# Design review: a nanobody against a DUF3037 domain-containing protein from Bacteroidota

Residues are numbered sequentially along each chain.

Target, DUF3037 domain-containing protein: MQGKHLFEYSIIRYVPKVERGEAINLGIIMFCKELGYLKLKYKLDKVRLRAFHCDADIDNLEMHLRSFELVSIGDETAFGIASLEQTFRFRWLASKRSTILQTSEIHPGFCDDPDEMLAHLFKELVDC

Starting nanobody, the first parent sequence: QVQLQESGGGLVQAGSSLRLACAATGSDIEFFAMGWYRQAPGKQRGMVAIILSNGDPGYADSVKGRFTISRDNAKNTVYLQMNSLKPEDTATYYCHAVNDDDAAFYIGEYGYWGQGTQVTVSS

Every structure and every binding outcome described here is computed; none has been measured.

1. The first variant carries three mutations: p.Asp56Gly in CDR2, and p.Asp100Val and p.Gly108Leu in CDR3. It ranks lower than the parent sequence, which stays in place. In the parent, Asp56 lies lightly against target Phe88 and Arg91, Asp100 against target Trp92 and Arg97, and Gly108 against target Phe79. The model finds no dependable placement for the variant, so its new contacts cannot be read. Two acidic side chains disappear near target arginines, and that loss of charge may contribute, but the three changes cannot be separated.

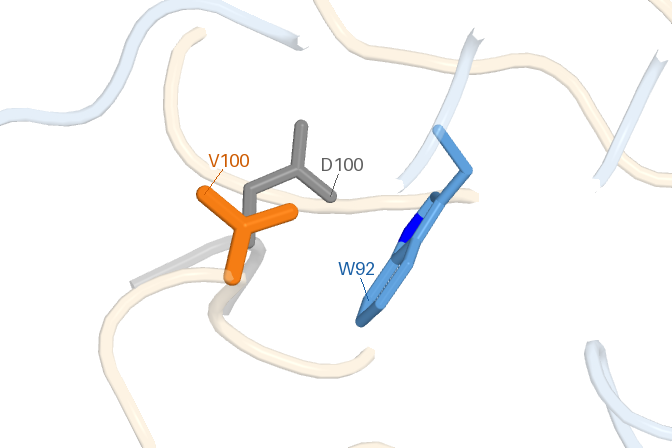
Close-up of p.Asp100Val near target Trp92, with the old side chain in gray, the new one in orange and the target's residues in blue. In every panel, a dashed line is a polar contact in that particular model; a bond that most other predictions lack is treated as absent in the text.

2. The next variant has one mutation, p.Ile107Ser, in CDR3. Its predicted affinity is about level with the parent's, and the parent sequence is kept. Ile107 rests on target Leu70, a greasy contact that the small, polar serine gives up for a light touch on target Phe79. Nearby, binder Tyr106 loses its packing against target Trp92, and Glu109 loses its own against Phe79. Since so much contact goes at so little predicted cost, Ile107 probably contributes little in this pose.

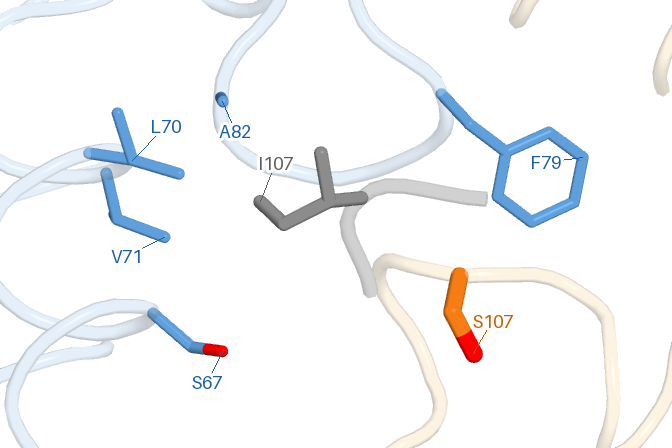
Close-up of p.Ile107Ser, with target Ser67, Leu70, Val71, Phe79 and Ala82 drawn.

3. Here p.Asp100Glu lengthens an acidic CDR3 side chain by one carbon. The ranking hardly moves, and the parent sequence remains the reference. Asp100 makes light contact with target Trp92 and Arg97; Glu100 keeps only the light contact with Trp92. Elsewhere, the side chain of binder Tyr37 gains a hydrogen bond to the backbone of target Gly80, and binder Phe105 now packs against Trp92. The charge is unchanged, which may be why the swap is tolerated, though the added contacts bring no visible benefit.

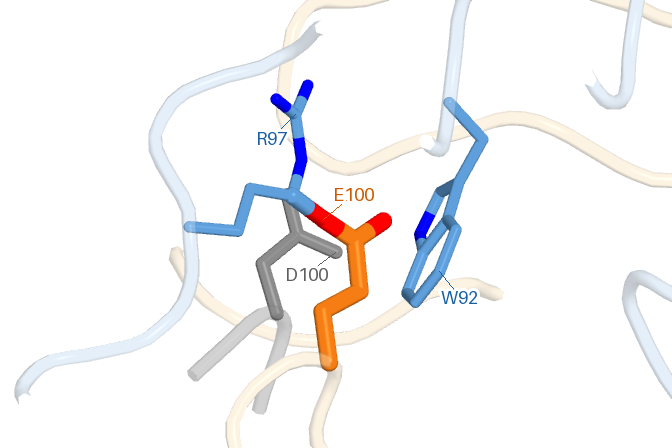
Close-up of p.Asp100Glu, with target Trp92 and Arg97 drawn.

4. This variant repeats p.Asp100Glu and adds two CDR2 mutations, p.Ile50Leu and p.Asp56Glu. It too comes out level with the parent sequence in the prediction, so nothing is carried forward. Ile50 sits on target Ile81, whereas Leu50 shifts to target Gly80 and Leu84. Glu56 packs more firmly on target Phe88 than Asp56 does, and Glu100 still only brushes Trp92. Tyr37 again gains its side-chain hydrogen bond to the Gly80 backbone. All three swaps preserve the character of the side chain, greasy for greasy and acid for acid, which fits the flat result.

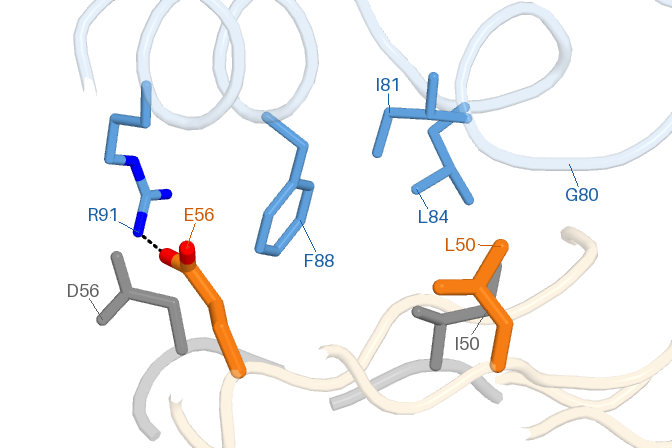
Close-up of p.Ile50Leu and p.Asp56Glu, with target Gly80, Ile81, Leu84, Phe88 and Arg91 drawn.

5. Three mutations arrive together: p.Leu52Phe in CDR2, with p.Asp101Tyr and p.Gly108Ala in CDR3. The variant ranks lower, and the parent sequence stands. Leu52 packs against target Phe88 and Trp92. Asp101 holds target Ser98 with hydrogen bonds through both its side chain and its backbone, and also lies against target Thr99. Gly108 only grazes Phe79. No dependable pose emerges for the variant. Tyrosine cannot supply the carboxylate that Asp101 offers this polar loop, a plausible part of the drop, but the other two changes may share the blame.

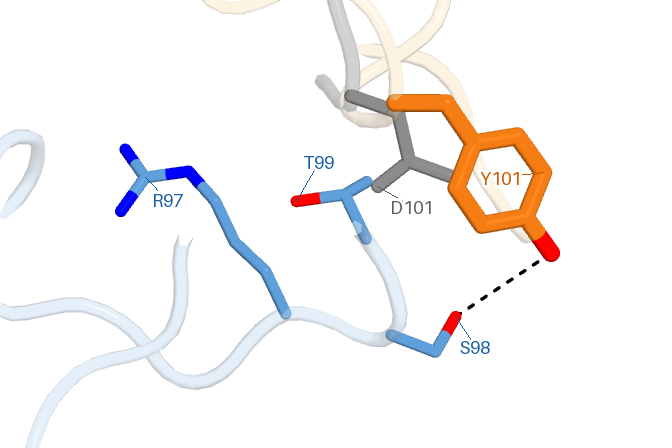
Close-up of p.Asp101Tyr, with target Arg97, Ser98 and Thr99 drawn.

6. The mutations are p.Asp28Ser in CDR1, and p.Tyr106Leu and p.Gly108Glu in CDR3. Predicted affinity rises, and this variant becomes the parent sequence. Residue 28 has no steady target contact before or after. Tyr106 had packed on target Ile81 and Trp92; Leu106 instead lies lightly near Leu70, Phe79 and Ala82. Glu108 packs on Phe79, which the glycine only grazed, while binder Ile107 and Glu109 lose their contacts with Leu70 and Phe79. A compact, greasy leucine suits the hydrophobic surface it now faces, but the gain belongs to the trio and cannot be assigned to any one member.

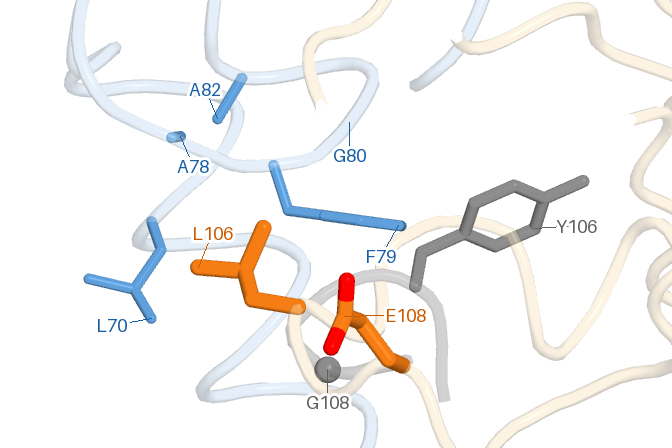
Close-up of p.Tyr106Leu and p.Gly108Glu, with the old binder laid onto the new pose and target Leu70, Ala78, Phe79, Gly80 and Ala82 drawn.

7. In the new parent sequence, p.Phe105Gly strips a CDR3 residue of its side chain. The predicted ranking stays about where it was, and the mutation is not carried forward. Phe105 packs on target Met63. Gly105 has only faint contacts, with Phe79, Gly80, Ile81 and Trp92, while the backbone of binder Asp100 gains a hydrogen bond to target Arg97. That new bond may offset some of the lost aromatic packing; in any case, the prediction does not depend on Phe105 here.

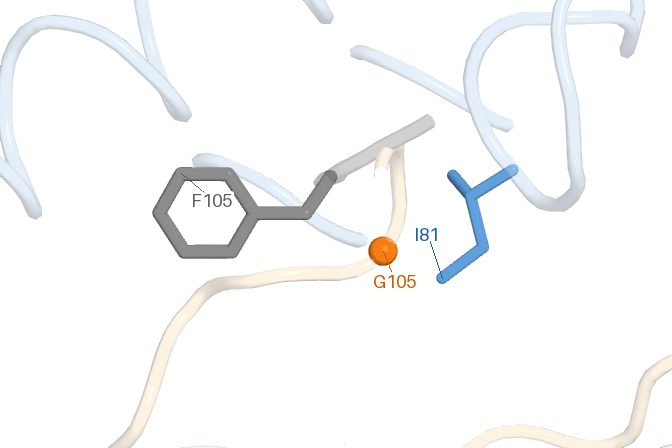
Close-up of p.Phe105Gly, with the old binder laid onto the new pose and target Ile81 drawn.

8. This variant combines three CDR3 mutations: p.Asp101Glu, p.Ala103Leu and p.Phe105Gly. It comes out behind in the prediction, leaving the parent sequence unchanged. Glu101 keeps the packing on target Thr99 and adds a hydrogen bond to Ser98. Ala103 had packed on Trp92; the bulkier Leu103 reaches target His64, Phe68, Arg97 and Leu101 instead. Gly105 keeps no steady contact, so the packing on Met63 is gone. Counted simply, the contacts do not explain the lower rank, and the trial does not show which change is responsible.

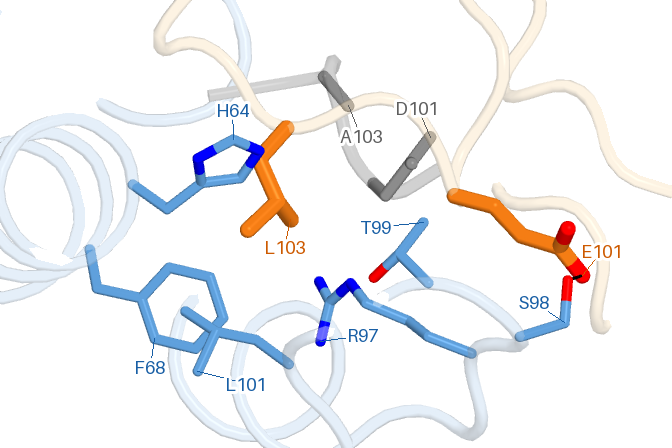
Close-up of p.Ala103Leu and p.Asp101Glu, with the old binder laid onto the new pose and target His64, Phe68, Arg97, Ser98, Thr99 and Leu101 drawn.

9. Three neighboring positions change at once: p.Leu52Tyr and p.Gly58Asn in CDR2, and p.Tyr59Phe just beside them. The variant ranks far lower, and the parent sequence is retained. Leu52 packs on target Phe88 and Trp92, Gly58 lies lightly against Leu84 and Phe88, and Tyr59 touches Leu84. With the mutations in place, the model no longer offers a trustworthy pose. Tyrosine and asparagine are both larger than the residues they replace, so crowding is a reasonable suspicion, but the three effects remain entangled.

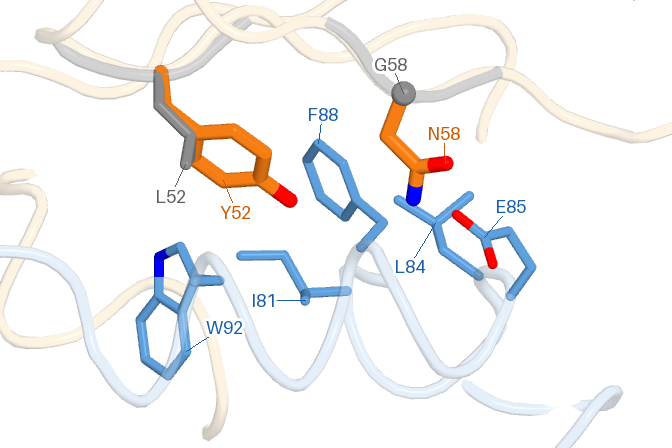
Close-up of p.Leu52Tyr and p.Gly58Asn, with the variant laid onto the earlier design's pose and target Ile81, Leu84, Glu85, Phe88 and Trp92 drawn.

10. A single CDR3 mutation, p.Ala103Val, adds modest bulk. There is no clear shift in predicted affinity, and the parent sequence holds. Ala103 packs on target Trp92, while Val103 packs on His64. Away from the mutation, binder Lys64 forms a salt bridge with target Glu85. One small greasy residue has replaced another, consistent with the near-neutral outcome, and the extra salt bridge does not lift the ranking.

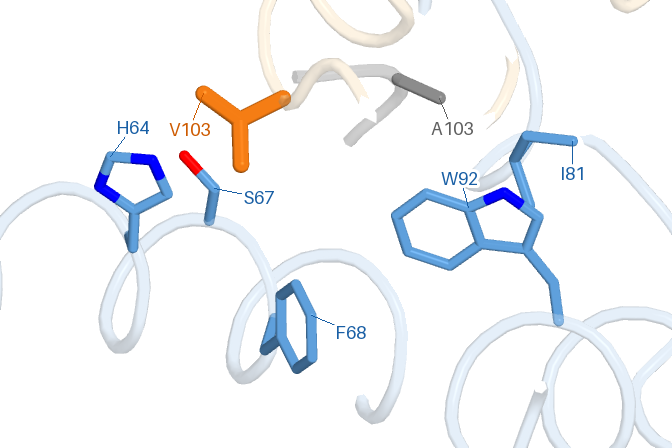
Close-up of p.Ala103Val, with target His64, Ser67, Phe68, Ile81 and Trp92 drawn.

11. Next comes p.Phe31Leu in CDR1. It is predicted to bind about as well as the parent sequence, which is kept. Neither Phe31 nor Leu31 has a steady contact with the target. The natural inference is that this side chain, aromatic or not, has little direct influence on the modelled interface.

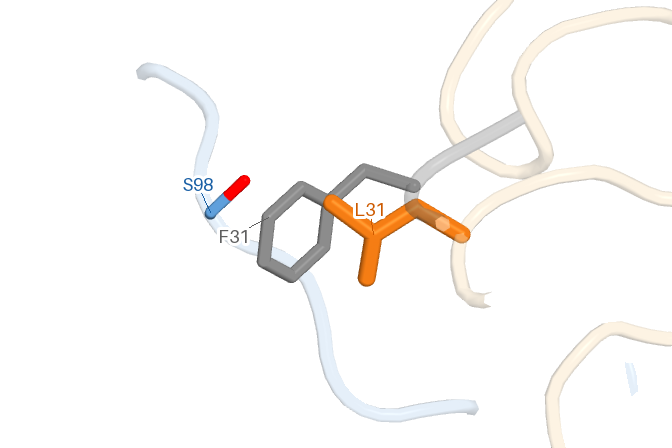
Close-up of p.Phe31Leu, with target Ser98 drawn.

12. Position 105 is revisited with p.Phe105His. The variant draws level with the parent sequence without displacing it. Phe105 packs on target Met63; the smaller, more polar His105 has only light contact with Met63 and Ser67. The salt bridge from binder Lys64 to target Glu85 appears here too, again without a better ranking. Like the glycine at this position, histidine suggests that the prediction tolerates the loss of Phe105's packing in this parent.

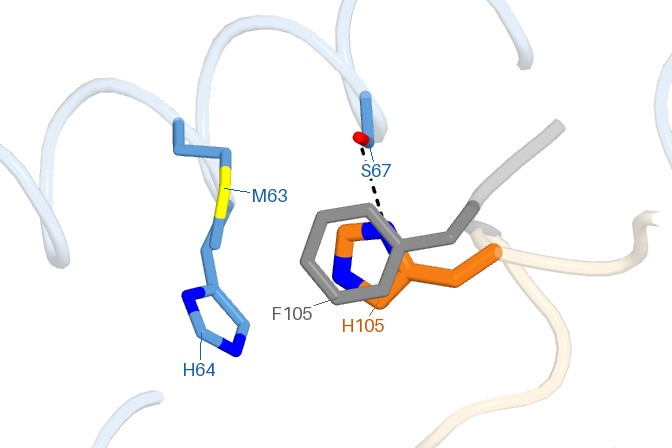
Close-up of p.Phe105His, with target Met63, His64 and Ser67 drawn.

13. In the middle of CDR3, p.Ala104Tyr replaces a methyl group with a large aromatic ring. The variant ranks higher and becomes the parent sequence. Ala104 merely grazes target Ser67, whereas Tyr104 packs on Met63. Its neighbors engage as well: binder Asp100 packs on Trp92, Ala103 packs on Met63, and the backbone of Asp101 hydrogen-bonds to His64. As this is a single mutation, the predicted gain is its own, probably because the broad ring covers the greasy methionine that alanine could not.

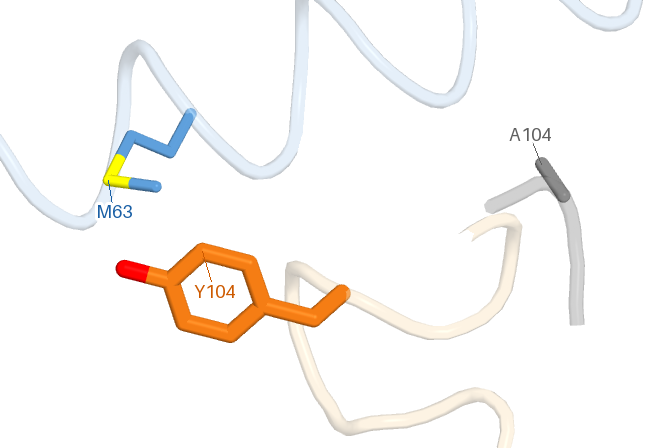
Close-up of p.Ala104Tyr, with the old binder laid onto the new pose and target Met63 drawn.

14. The same position is now tested with an acid, p.Tyr104Asp. Predicted affinity falls, and the parent sequence keeps its tyrosine. Tyr104 packs on target Met63; Asp104 only skims it. Binder Asp100 also loses both its packing and its hydrogen bond with Trp92. A short, charged side chain is a poor partner for a hydrophobic methionine, which likely accounts for part of the fall.

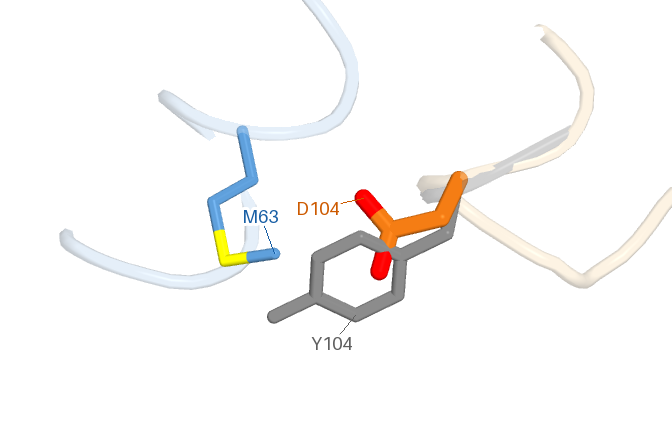
Close-up of p.Tyr104Asp, with target Met63 drawn.

15. At the polar end of the site, p.Asp101Glu is tried alone. It ranks lower, so the parent sequence still carries aspartate. Asp101 bonds to target Ser98 through side chain and backbone, bonds to His64 through its backbone, and packs on Ser98. Glu101 retains only a hydrogen bond to Ser98. Asp100 also loses its contacts with Trp92, and Ala103 its packing on Met63. The charge is the same, so the extra length is the likely problem.

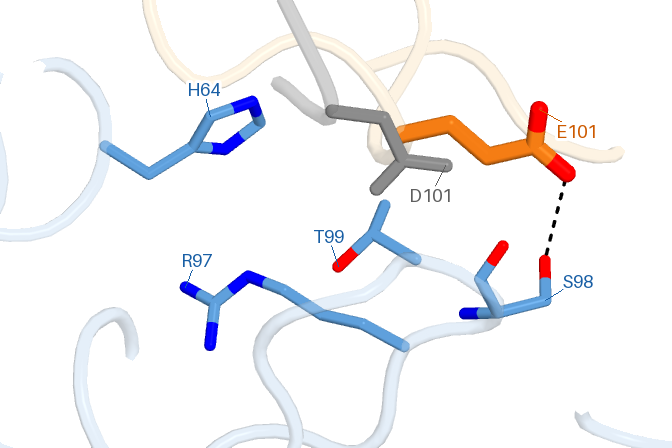
Close-up of p.Asp101Glu, with target His64, Arg97, Ser98 and Thr99 drawn.

16. The last variant brings p.Asp100Glu into the current parent sequence. It ranks far higher and replaces the parent. Glu100 preserves both the hydrogen bond and the packing with target Trp92. The visible changes lie in CDR2: Leu52 trades Phe88 for Ile81 and Leu84, Asp56 gains packing on Phe88, and Met47 and Ile50 lose their contacts with Leu84 and Ile81. These mixed shifts do not explain so large a gain. The same mutation was neutral in the starting design, so its predicted value appears to depend on the surrounding sequence.

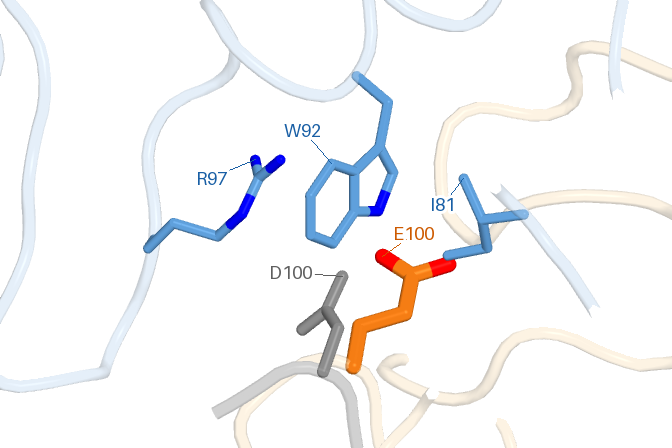
Close-up of p.Asp100Glu, with target Ile81, Trp92 and Arg97 drawn.

The best design overall is this last variant, which ranks far higher than the starting nanobody and combines p.Asp28Ser, p.Asp100Glu, p.Ala104Tyr, p.Tyr106Leu and p.Gly108Glu: QVQLQESGGGLVQAGSSLRLACAATGSSIEFFAMGWYRQAPGKQRGMVAIILSNGDPGYADSVKGRFTISRDNAKNTVYLQMNSLKPEDTATYYCHAVNEDDAYFLIEEYGYWGQGTQVTVSS

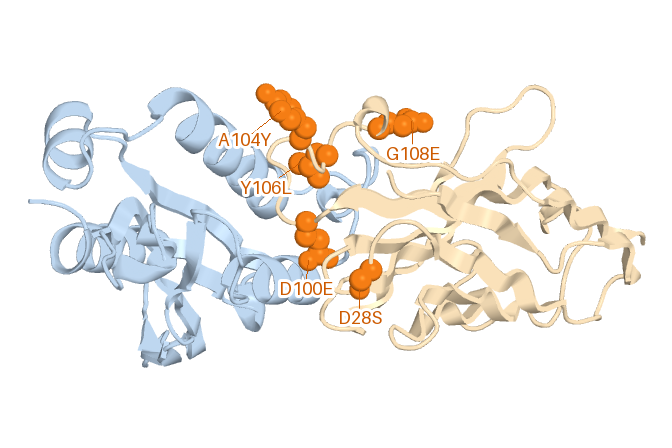
The whole final complex, with the target in pale blue, the binder in pale orange and the side chains that differ from the start as orange spheres.

**What this target wants from a binder**

The predictions favor a CDR3 that is greasy in its middle and acidic where it meets the Ser98 loop. Position 104 gives the clearest lesson: a large aromatic side chain suits target Met63, and an acid does not. Position 101 should stay aspartate; glutamate alone ranks lower, and tyrosine appears only in a losing combination. Position 100 favors glutamate, but only once the rest of CDR3 has changed.

Leu106 and Glu108 are worth keeping for their modelled contacts with the hydrophobic patch around Leu70 and Phe79, though they arrived together with Ser28 and their separate worth is unknown. Position 103 accepts alanine or valine; leucine is unproven. Phe105 makes broad greasy contacts in the final model, yet glycine and histidine were neutral in an earlier parent, so its importance now is untested.

In CDR2, the safer course is to keep Leu52, which faces Ile81, Leu84 and Trp92, since both aromatic replacements sat in variants that ranked lower. Asp56 is modelled in a salt bridge with target Arg91, so an acid there is sensible. Avoid adding bulk around positions 52 and 58 or removing several acids at once, while remembering that those warnings come from combined mutations.